Antibody mutations against a bacterial sulfurtransferase

The starting design is an antibody Fv that sits on a mostly helical face of a bacterial sulfurtransferase. Its heavy chain makes most of the contacts, covering a nonpolar patch and the charged residues around it, while its light chain touches one edge. Nothing here rests on binding measurements: all structures and outcomes are computed.

Target sequence: MTDHPLDTKGLQCPLPVLRARKAIRAIAIGETLTVEATDPGARKDFPAFCEATGNRLLSVGEQDGILRFVIERTA

Starting design: VH: EVQLVQSGAEVKKPGASVKVSCKASGYISDIQYMHWVRQAPGQGLEWIGGIFLPSGNTIYRRKFQGRVTMTADTSTSTVYMELSSLRSEDTAVYYCARQDDIPLAYWGQGTLVTVSS VL: DVQVTQSPSSLSASVGDRVTITCRSSQSLLDPPGDNELSWYLHKPGKAPQLLIYEASNRASGVPDRFSGSGSGTDFTLTISSLQPEDFATYYCMQRYNSPWTFGQGTKVEIK

Folding the sequences together gives this model.
Amino acid sequence: MTDHPLDTKGLQCPLPVLRARKAIRAIAIGETLTVEATDPGARKDFPAFCEATGNRLLSVGEQDGILRFVIERTA
Amino acid sequence: EVQLVQSGAEVKKPGASVKVSCKASGYISDIQYMHWVRQAPGQGLEWIGGIFLPSGNTIYRRKFQGRVTMTADTSTSTVYMELSSLRSEDTAVYYCARQDDIPLAYWGQGTLVTVSS
Amino acid sequence: DVQVTQSPSSLSASVGDRVTITCRSSQSLLDPPGDNELSWYLHKPGKAPQLLIYEASNRASGVPDRFSGSGSGTDFTLTISSLQPEDFATYYCMQRYNSPWTFGQGTKVEIK
């Protein structure tokens, strides 16, 4: 299994990033974390999170008000 | 270990502004949220807002929206809270508090702001 | 806004007593990942607040074993199993389930 889902829908700053930080540390390097969020602030927060932690943001999407971030653990 | 050192006490007149600083030292984290909480005399704790340092995104309690600005200077590891249009009811001790993985684990020593005519 | 209400507002107790403080939320604090977003703080005059319990039941580092938290959803409890002289303080619960983050009104614990 190479991808790990994380549901943060309904959470507001700072909770989506805090959950993602805990989750990314628990997966192996090279695996991915797919985060769902509804907080509009997540659009800026997750790219900044990836840059600050040295992990790679592979994609950003949105469907029906749900933001999706695919993050590869690289560090 | 993490230490948060705040700027000193302030005495202000109604209508003025105050800017309180909070300098972090010790533990270096890639992810930091800094929050501000105040306590007016005889009152409980009141959350004002917070800033996510990597993105600069802020969130403010609605009653402070339009009067509060939180900013950060990452080169000096310092966060600022500015409160404008001060009133006597803004007299309080203002605390910064840091959130890493655990909520509000580290607190500054507090800054007394007195608003009197 | 999510409201949290503490009970009692104050209490007096002797050293060695078991003390219980409750915090009731206007809505569930159980977030989608399954964590209760409720924390407990100790605040003494002239000092910064100190985190005791986070996520309802996790003791913060350096906090003595006599402090414990329990509860889920809307009803939470802080327990001090054997009150010590240094436990004289005001205790606050806080929710961070939704913005704005809100504190309870406080419970002042007075030691005989």

Numbering runs sequentially along each chain. Heavy-chain Ile31, Tyr33 and Phe52 cover target Pro14, Val17, Leu18 and Phe49. Heavy-chain Ser55 and Asn57 hydrogen-bond to target Asp45, heavy-chain Asp101 pairs with target Arg21 and Arg25, and light-chain Asp31 pairs with target Arg19.

1. Problem: What do heavy-chain p.Phe52Met and light-chain p.Glu37Tyr and p.Arg96Lys do together? Solution: The design ranks worse than the start. Heavy-chain Met52 keeps the ring's contact with target Val17 but trades Asp45 for Pro14. Light-chain Tyr37 newly bonds to target Arg19, while Lys96, like the arginine it replaces, hardly engages. Heavy-chain Tyr33 loses its hydrogen bond to target Pro14 and its packing on Leu18, which may outweigh the gains.

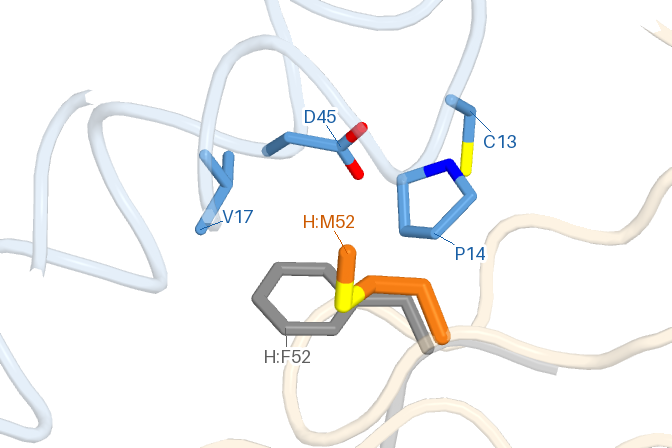
Heavy-chain p.Phe52Met with target Cys13, Pro14, Val17 and Asp45, showing the old side chain in gray, the new in orange and the target in blue. Dashes in these pictures mark polar contacts in a single prediction; the text goes by what most predictions agree on, which may be fewer bonds.

2. Problem: How does light-chain p.Asp31Leu fare? Solution: It is predicted to be advantageous and is carried forward. This CDR-L1 position exchanges a salt bridge to target Arg19 for packing against Leu11 and Arg19. Hydrogen bonds also appear from heavy-chain Ser29 and light-chain Pro32 and Asn98, so the benefit may come partly from how the whole antibody settles.

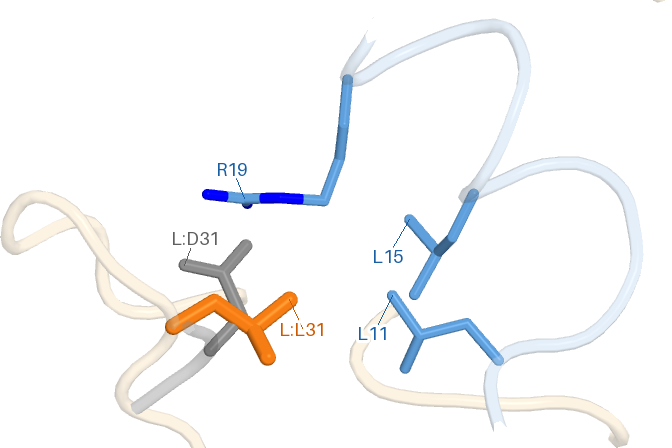
Light-chain p.Asp31Leu with target Leu11, Leu15 and Arg19, the old binder laid onto the new pose.

3. Problem: What follows from heavy-chain p.Tyr33Val and p.Ser55Asn with light-chain p.Asp35Ile? Solution: The modelled interaction gets weaker than in the best design so far. Heavy-chain Val33 trades target Cys13 for Leu18, and heavy-chain Asn55 preserves the bond to target Asp45. However, light-chain Ile35 gives up a salt bridge to target Lys22, and heavy-chain Asn57 loses contacts. Either loss could contribute.

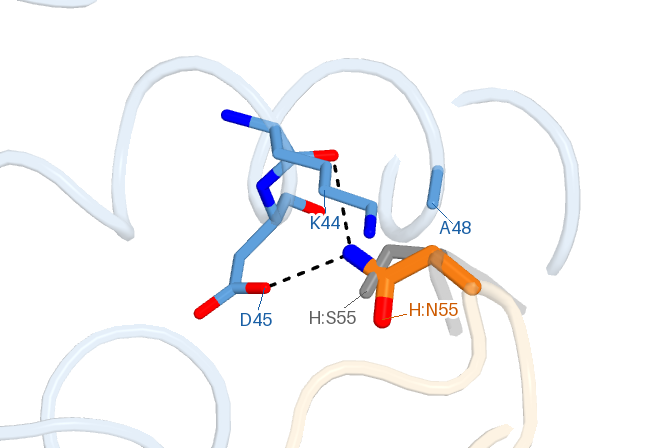
Heavy-chain p.Ser55Asn with target Lys44, Asp45 and Ala48.

4. Problem: What is the effect of light-chain p.Pro33Phe? Solution: The design is predicted to bind worse. The proline only grazes target Arg19, whereas the new ring reaches Leu6. Neighbouring light-chain Pro32 loses its backbone bond to target Arg19, and heavy-chain Ser29 its bond to target Arg21, suggesting that the ring disturbs this pose.

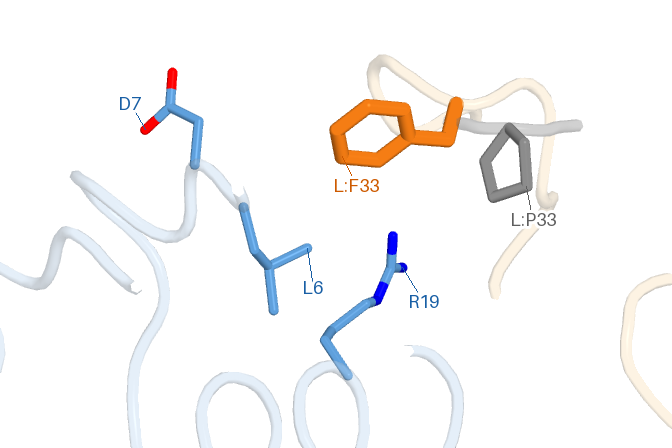
Light-chain p.Pro33Phe with target Leu6, Asp7 and Arg19.

5. Problem: How does light-chain p.Ser99Tyr compare? Solution: It ranks worse. Both side chains rest against target Gln12 from CDR-L3, so the extra bulk finds no new partner. Adjacent light-chain Asn98 loses its bond to the target Gly10 backbone, a possible cause.

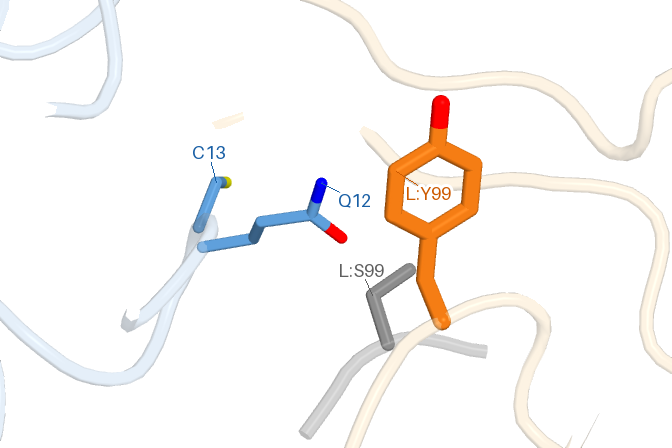
Light-chain p.Ser99Tyr with target Gln12 and Cys13.

6. Problem: What happens with heavy-chain p.Ser29Trp plus light-chain p.Pro32Leu and p.Asp35Tyr? Solution: The set is predicted to be very damaging. Heavy-chain Trp29 loses the bond to target Arg21, and heavy-chain Asp30 its salt bridge there. Light-chain Leu32 replaces a backbone bond to target Arg19 with packing, while light-chain Tyr35 drops the salt bridge to target Lys22. Bulk seems a poor substitute for these polar contacts.

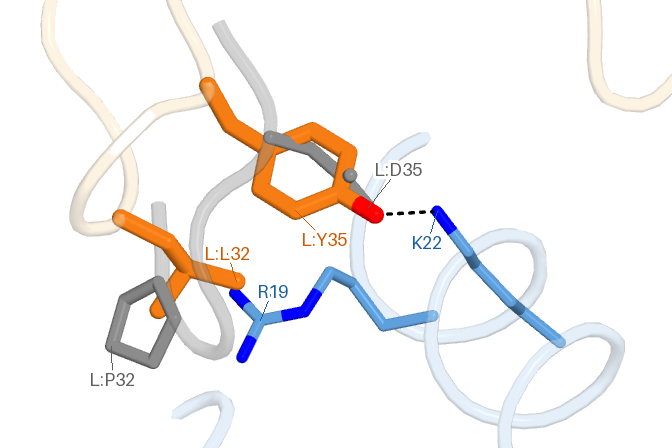
Light-chain p.Asp35Tyr and p.Pro32Leu with target Arg19 and Lys22.

7. Problem: What comes of heavy-chain p.Tyr33Phe with light-chain p.Leu31Asp and p.Pro33Phe? Solution: The modelled interaction gets stronger, and all three mutations are kept. Heavy-chain Phe33, lacking the hydroxyl, leaves target Cys13 and covers nonpolar Pro14, Val17 and Leu18. Restored light-chain Asp31 exchanges packing on target Leu11 and Arg19 for a salt bridge to Lys22, which light-chain Glu37 also engages. Light-chain Phe33 now lies against target Arg19, Lys22 and Ala23. The contrast with step 4 suggests that its placement depends on the other residues, though no mutation can be credited alone.

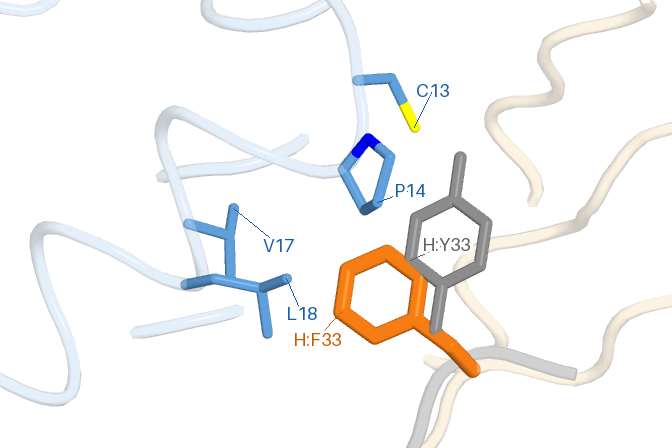
Heavy-chain p.Tyr33Phe with target Cys13, Pro14, Val17 and Leu18.

8. Problem: What does the charge reversal light-chain p.Arg96Glu do? Solution: It is predicted to be tolerated, ranking about level, and is not kept. Arginine merely brushes target Leu15 and Leu18, and glutamate only Leu15, so this CDR-L3 side chain probably contributes little.

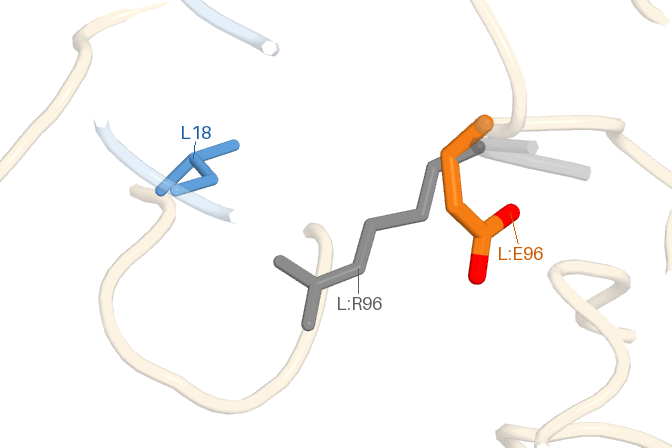
Light-chain p.Arg96Glu with target Leu18.

9. Problem: How do heavy-chain p.Asn57Ser and p.Asp101Tyr fare with light-chain p.Pro32His? Solution: The design ranks far worse. Heavy-chain Ser57 still bonds to target Asp45 but no longer packs against it or Lys44. Heavy-chain Tyr101 leans on target Arg21 without the salt bridges to Arg21 and Arg25, and light-chain His32 scarcely reaches target Arg19. Losses in three loops probably add up.

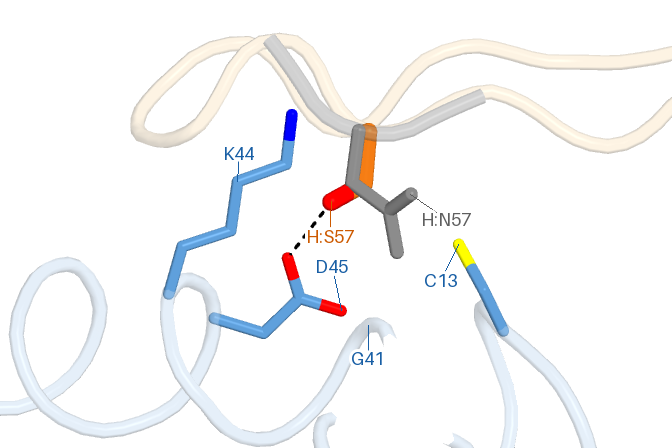
Heavy-chain p.Asn57Ser with target Cys13, Gly41, Lys44 and Asp45.

10. Problem: What does heavy-chain p.Asp101Trp do alone? Solution: The design is predicted to bind worse. Tryptophan lies against target Arg21 and Lys22, but the salt bridges to Arg21 and Arg25 disappear. As with tyrosine in step 9, an aromatic ring seems unable to replace this CDR-H3 negative charge.

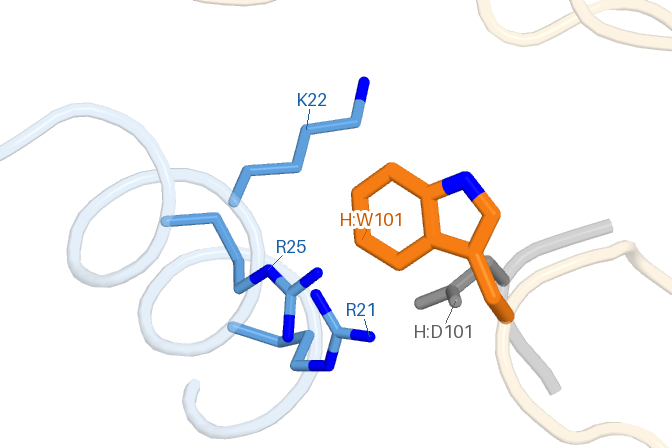
Heavy-chain p.Asp101Trp with target Arg21, Lys22 and Arg25.

11. Problem: What results from heavy-chain p.Ile31Tyr and p.Asn57Ile with light-chain p.Phe33Gln? Solution: The modelled interaction gets much weaker. Heavy-chain Tyr31 adds target Val17 to its contacts, and heavy-chain Ile57 adds target Cys13 but cannot hydrogen-bond to Asp45. Light-chain Gln33 keeps target Lys22 while losing Arg19 and Ala23. The added packing apparently fails to repay these losses.

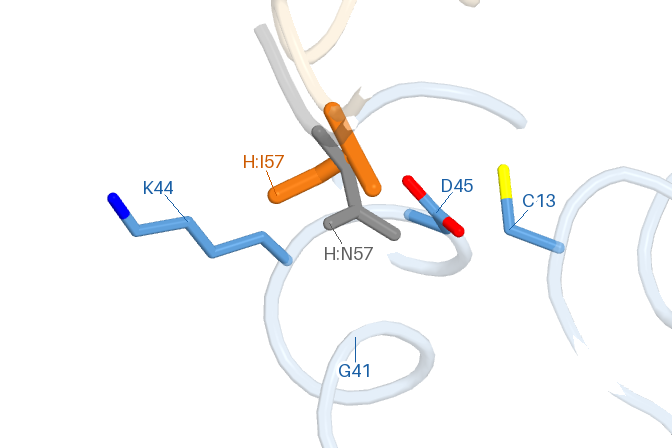
Heavy-chain p.Asn57Ile with target Cys13, Gly41, Lys44 and Asp45.

12. Problem: How does heavy-chain p.Phe52Gln turn out? Solution: It is predicted to be very damaging. Glutamine in CDR-H2 still touches target Val17 and Asp45, so its direct partners do not explain the drop, although heavy-chain Asp30 and Ile31 lose target Thr53. A rigid nonpolar ring may fill this site better than a flexible chain, which also fits methionine in step 1.

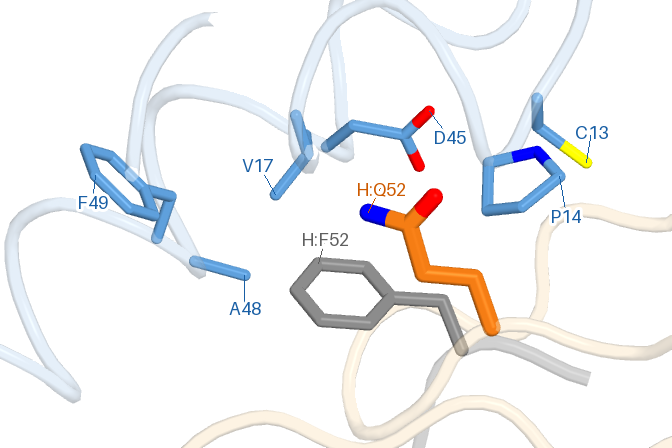
Heavy-chain p.Phe52Gln with target Cys13, Pro14, Val17, Asp45, Ala48 and Phe49.

13. Problem: What is the effect of light-chain p.Trp101Phe? Solution: The design is predicted to bind better and becomes the best design so far. The smaller ring keeps target Pro14 and adds Leu15. Light-chain Tyr97 and Asn98 gain hydrogen bonds to target Arg19 and Gly10, respectively. CDR-L3 may therefore fit more closely, even though heavy-chain Phe33 loses target Val17 and Leu18.

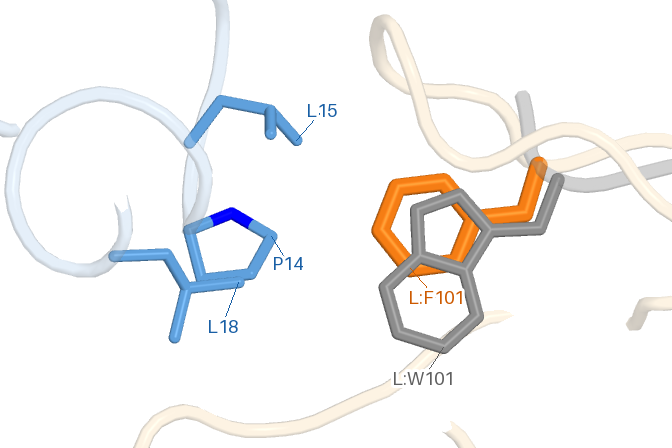
Light-chain p.Trp101Phe with target Pro14, Leu15 and Leu18.

14. Problem: What do heavy-chain p.Ile31Val and light-chain p.Glu37Tyr and p.Asn98Glu produce? Solution: The result ranks far worse. Shorter heavy-chain Val31 loses target Thr53. Light-chain Tyr37 trades the salt bridge with target Lys22 for contact with Arg19, and light-chain Glu98 loses the bonds to the target Gly10 and Gln12 backbone, plausibly because its side chain cannot donate hydrogen bonds. Their separate costs are unknown.

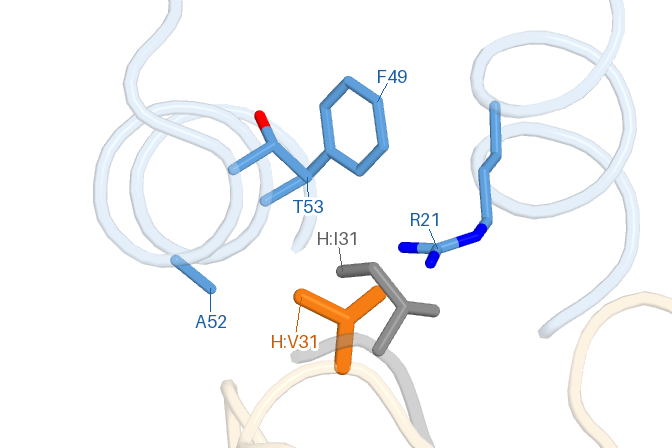
Heavy-chain p.Ile31Val with target Arg21, Phe49, Ala52 and Thr53.

15. Problem: How does light-chain p.Asp35Asn compare? Solution: The modelled interaction is about unchanged, and aspartate stays. Its salt bridge to target Lys22 disappears in the variant, but light-chain Asp31 and Glu37 also pair with that lysine and may cushion the loss.

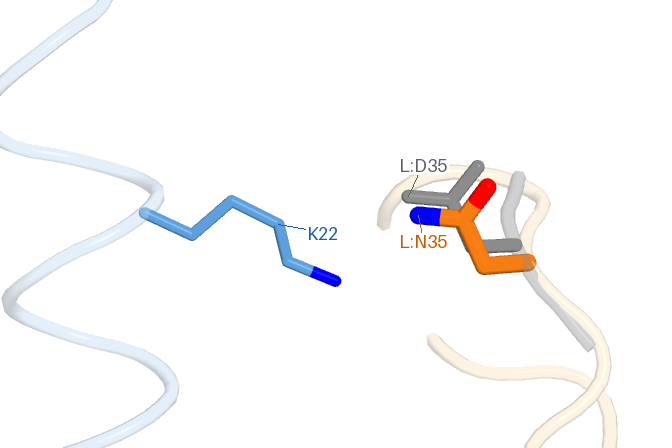
Light-chain p.Asp35Asn with target Lys22.

16. Problem: What follows from heavy-chain p.Gln99Asn? Solution: It is predicted to be tolerated, with no clear gain, and is not kept. Glutamine in CDR-H3 only skims target Leu18, and asparagine skims Pro14 and Leu18. Packing gained and lost elsewhere may roughly balance.

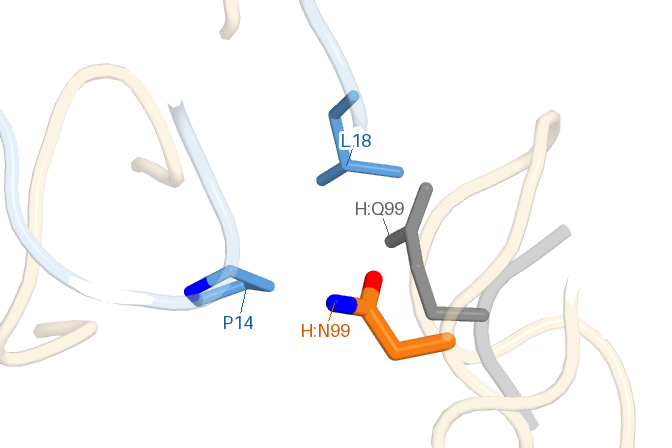
Heavy-chain p.Gln99Asn with target Pro14 and Leu18.

17. Problem: What happens with light-chain p.Pro100Arg? Solution: The design ranks worse. Arginine hydrogen-bonds to target Gln12, which proline hardly reaches, but light-chain Tyr97 and Asn98 lose the bonds gained in step 13. Proline may serve mainly to shape CDR-L3.

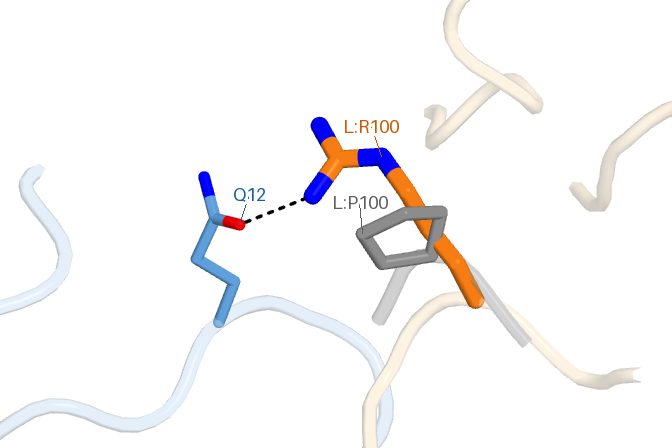
Light-chain p.Pro100Arg with target Gln12.

The best design overall comes from step 13. It ranks far better than the start, has a confidently predicted interface, and carries heavy-chain p.Tyr33Phe with light-chain p.Pro33Phe and p.Trp101Phe.

Final design: VH: EVQLVQSGAEVKKPGASVKVSCKASGYISDIQFMHWVRQAPGQGLEWIGGIFLPSGNTIYRRKFQGRVTMTADTSTSTVYMELSSLRSEDTAVYYCARQDDIPLAYWGQGTLVTVSS VL: DVQVTQSPSSLSASVGDRVTITCRSSQSLLDPFGDNELSWYLHKPGKAPQLLIYEASNRASGVPDRFSGSGSGTDFTLTISSLQPEDFATYYCMQRYNSPFTFGQGTKVEIK

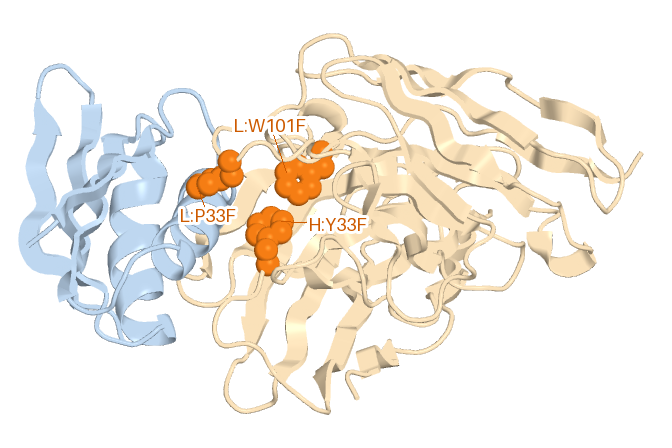
The whole final complex, with the target pale blue, the binder pale orange and side chains that differ from the start as orange spheres.

The predictions favor nonpolar side chains over the target's hydrophobic patch: heavy-chain Phe52 on target Val17, heavy-chain Phe33 and light-chain Phe101 around target Pro14, and heavy-chain Ile31 on target Phe49. Light-chain Phe33 is favored in the setting where it lies along target Arg19, Lys22 and Ala23.

Around that patch, they favor acids facing the target's basic helix, with heavy-chain Asp101 at target Arg21 and Arg25 and a light-chain acidic cluster at target Lys22, where Asp35 appears individually dispensable. Compact hydrogen-bond donors complete the interface: heavy-chain Ser55 and Asn57 at target Asp45, and light-chain Asn98 at the target Gly10 and Gln12 backbone.

The clearest changes to avoid, each predicted to be damaging alone, are glutamine at heavy-chain 52, tryptophan at heavy-chain 101, tyrosine at light-chain 99 and arginine at light-chain 100.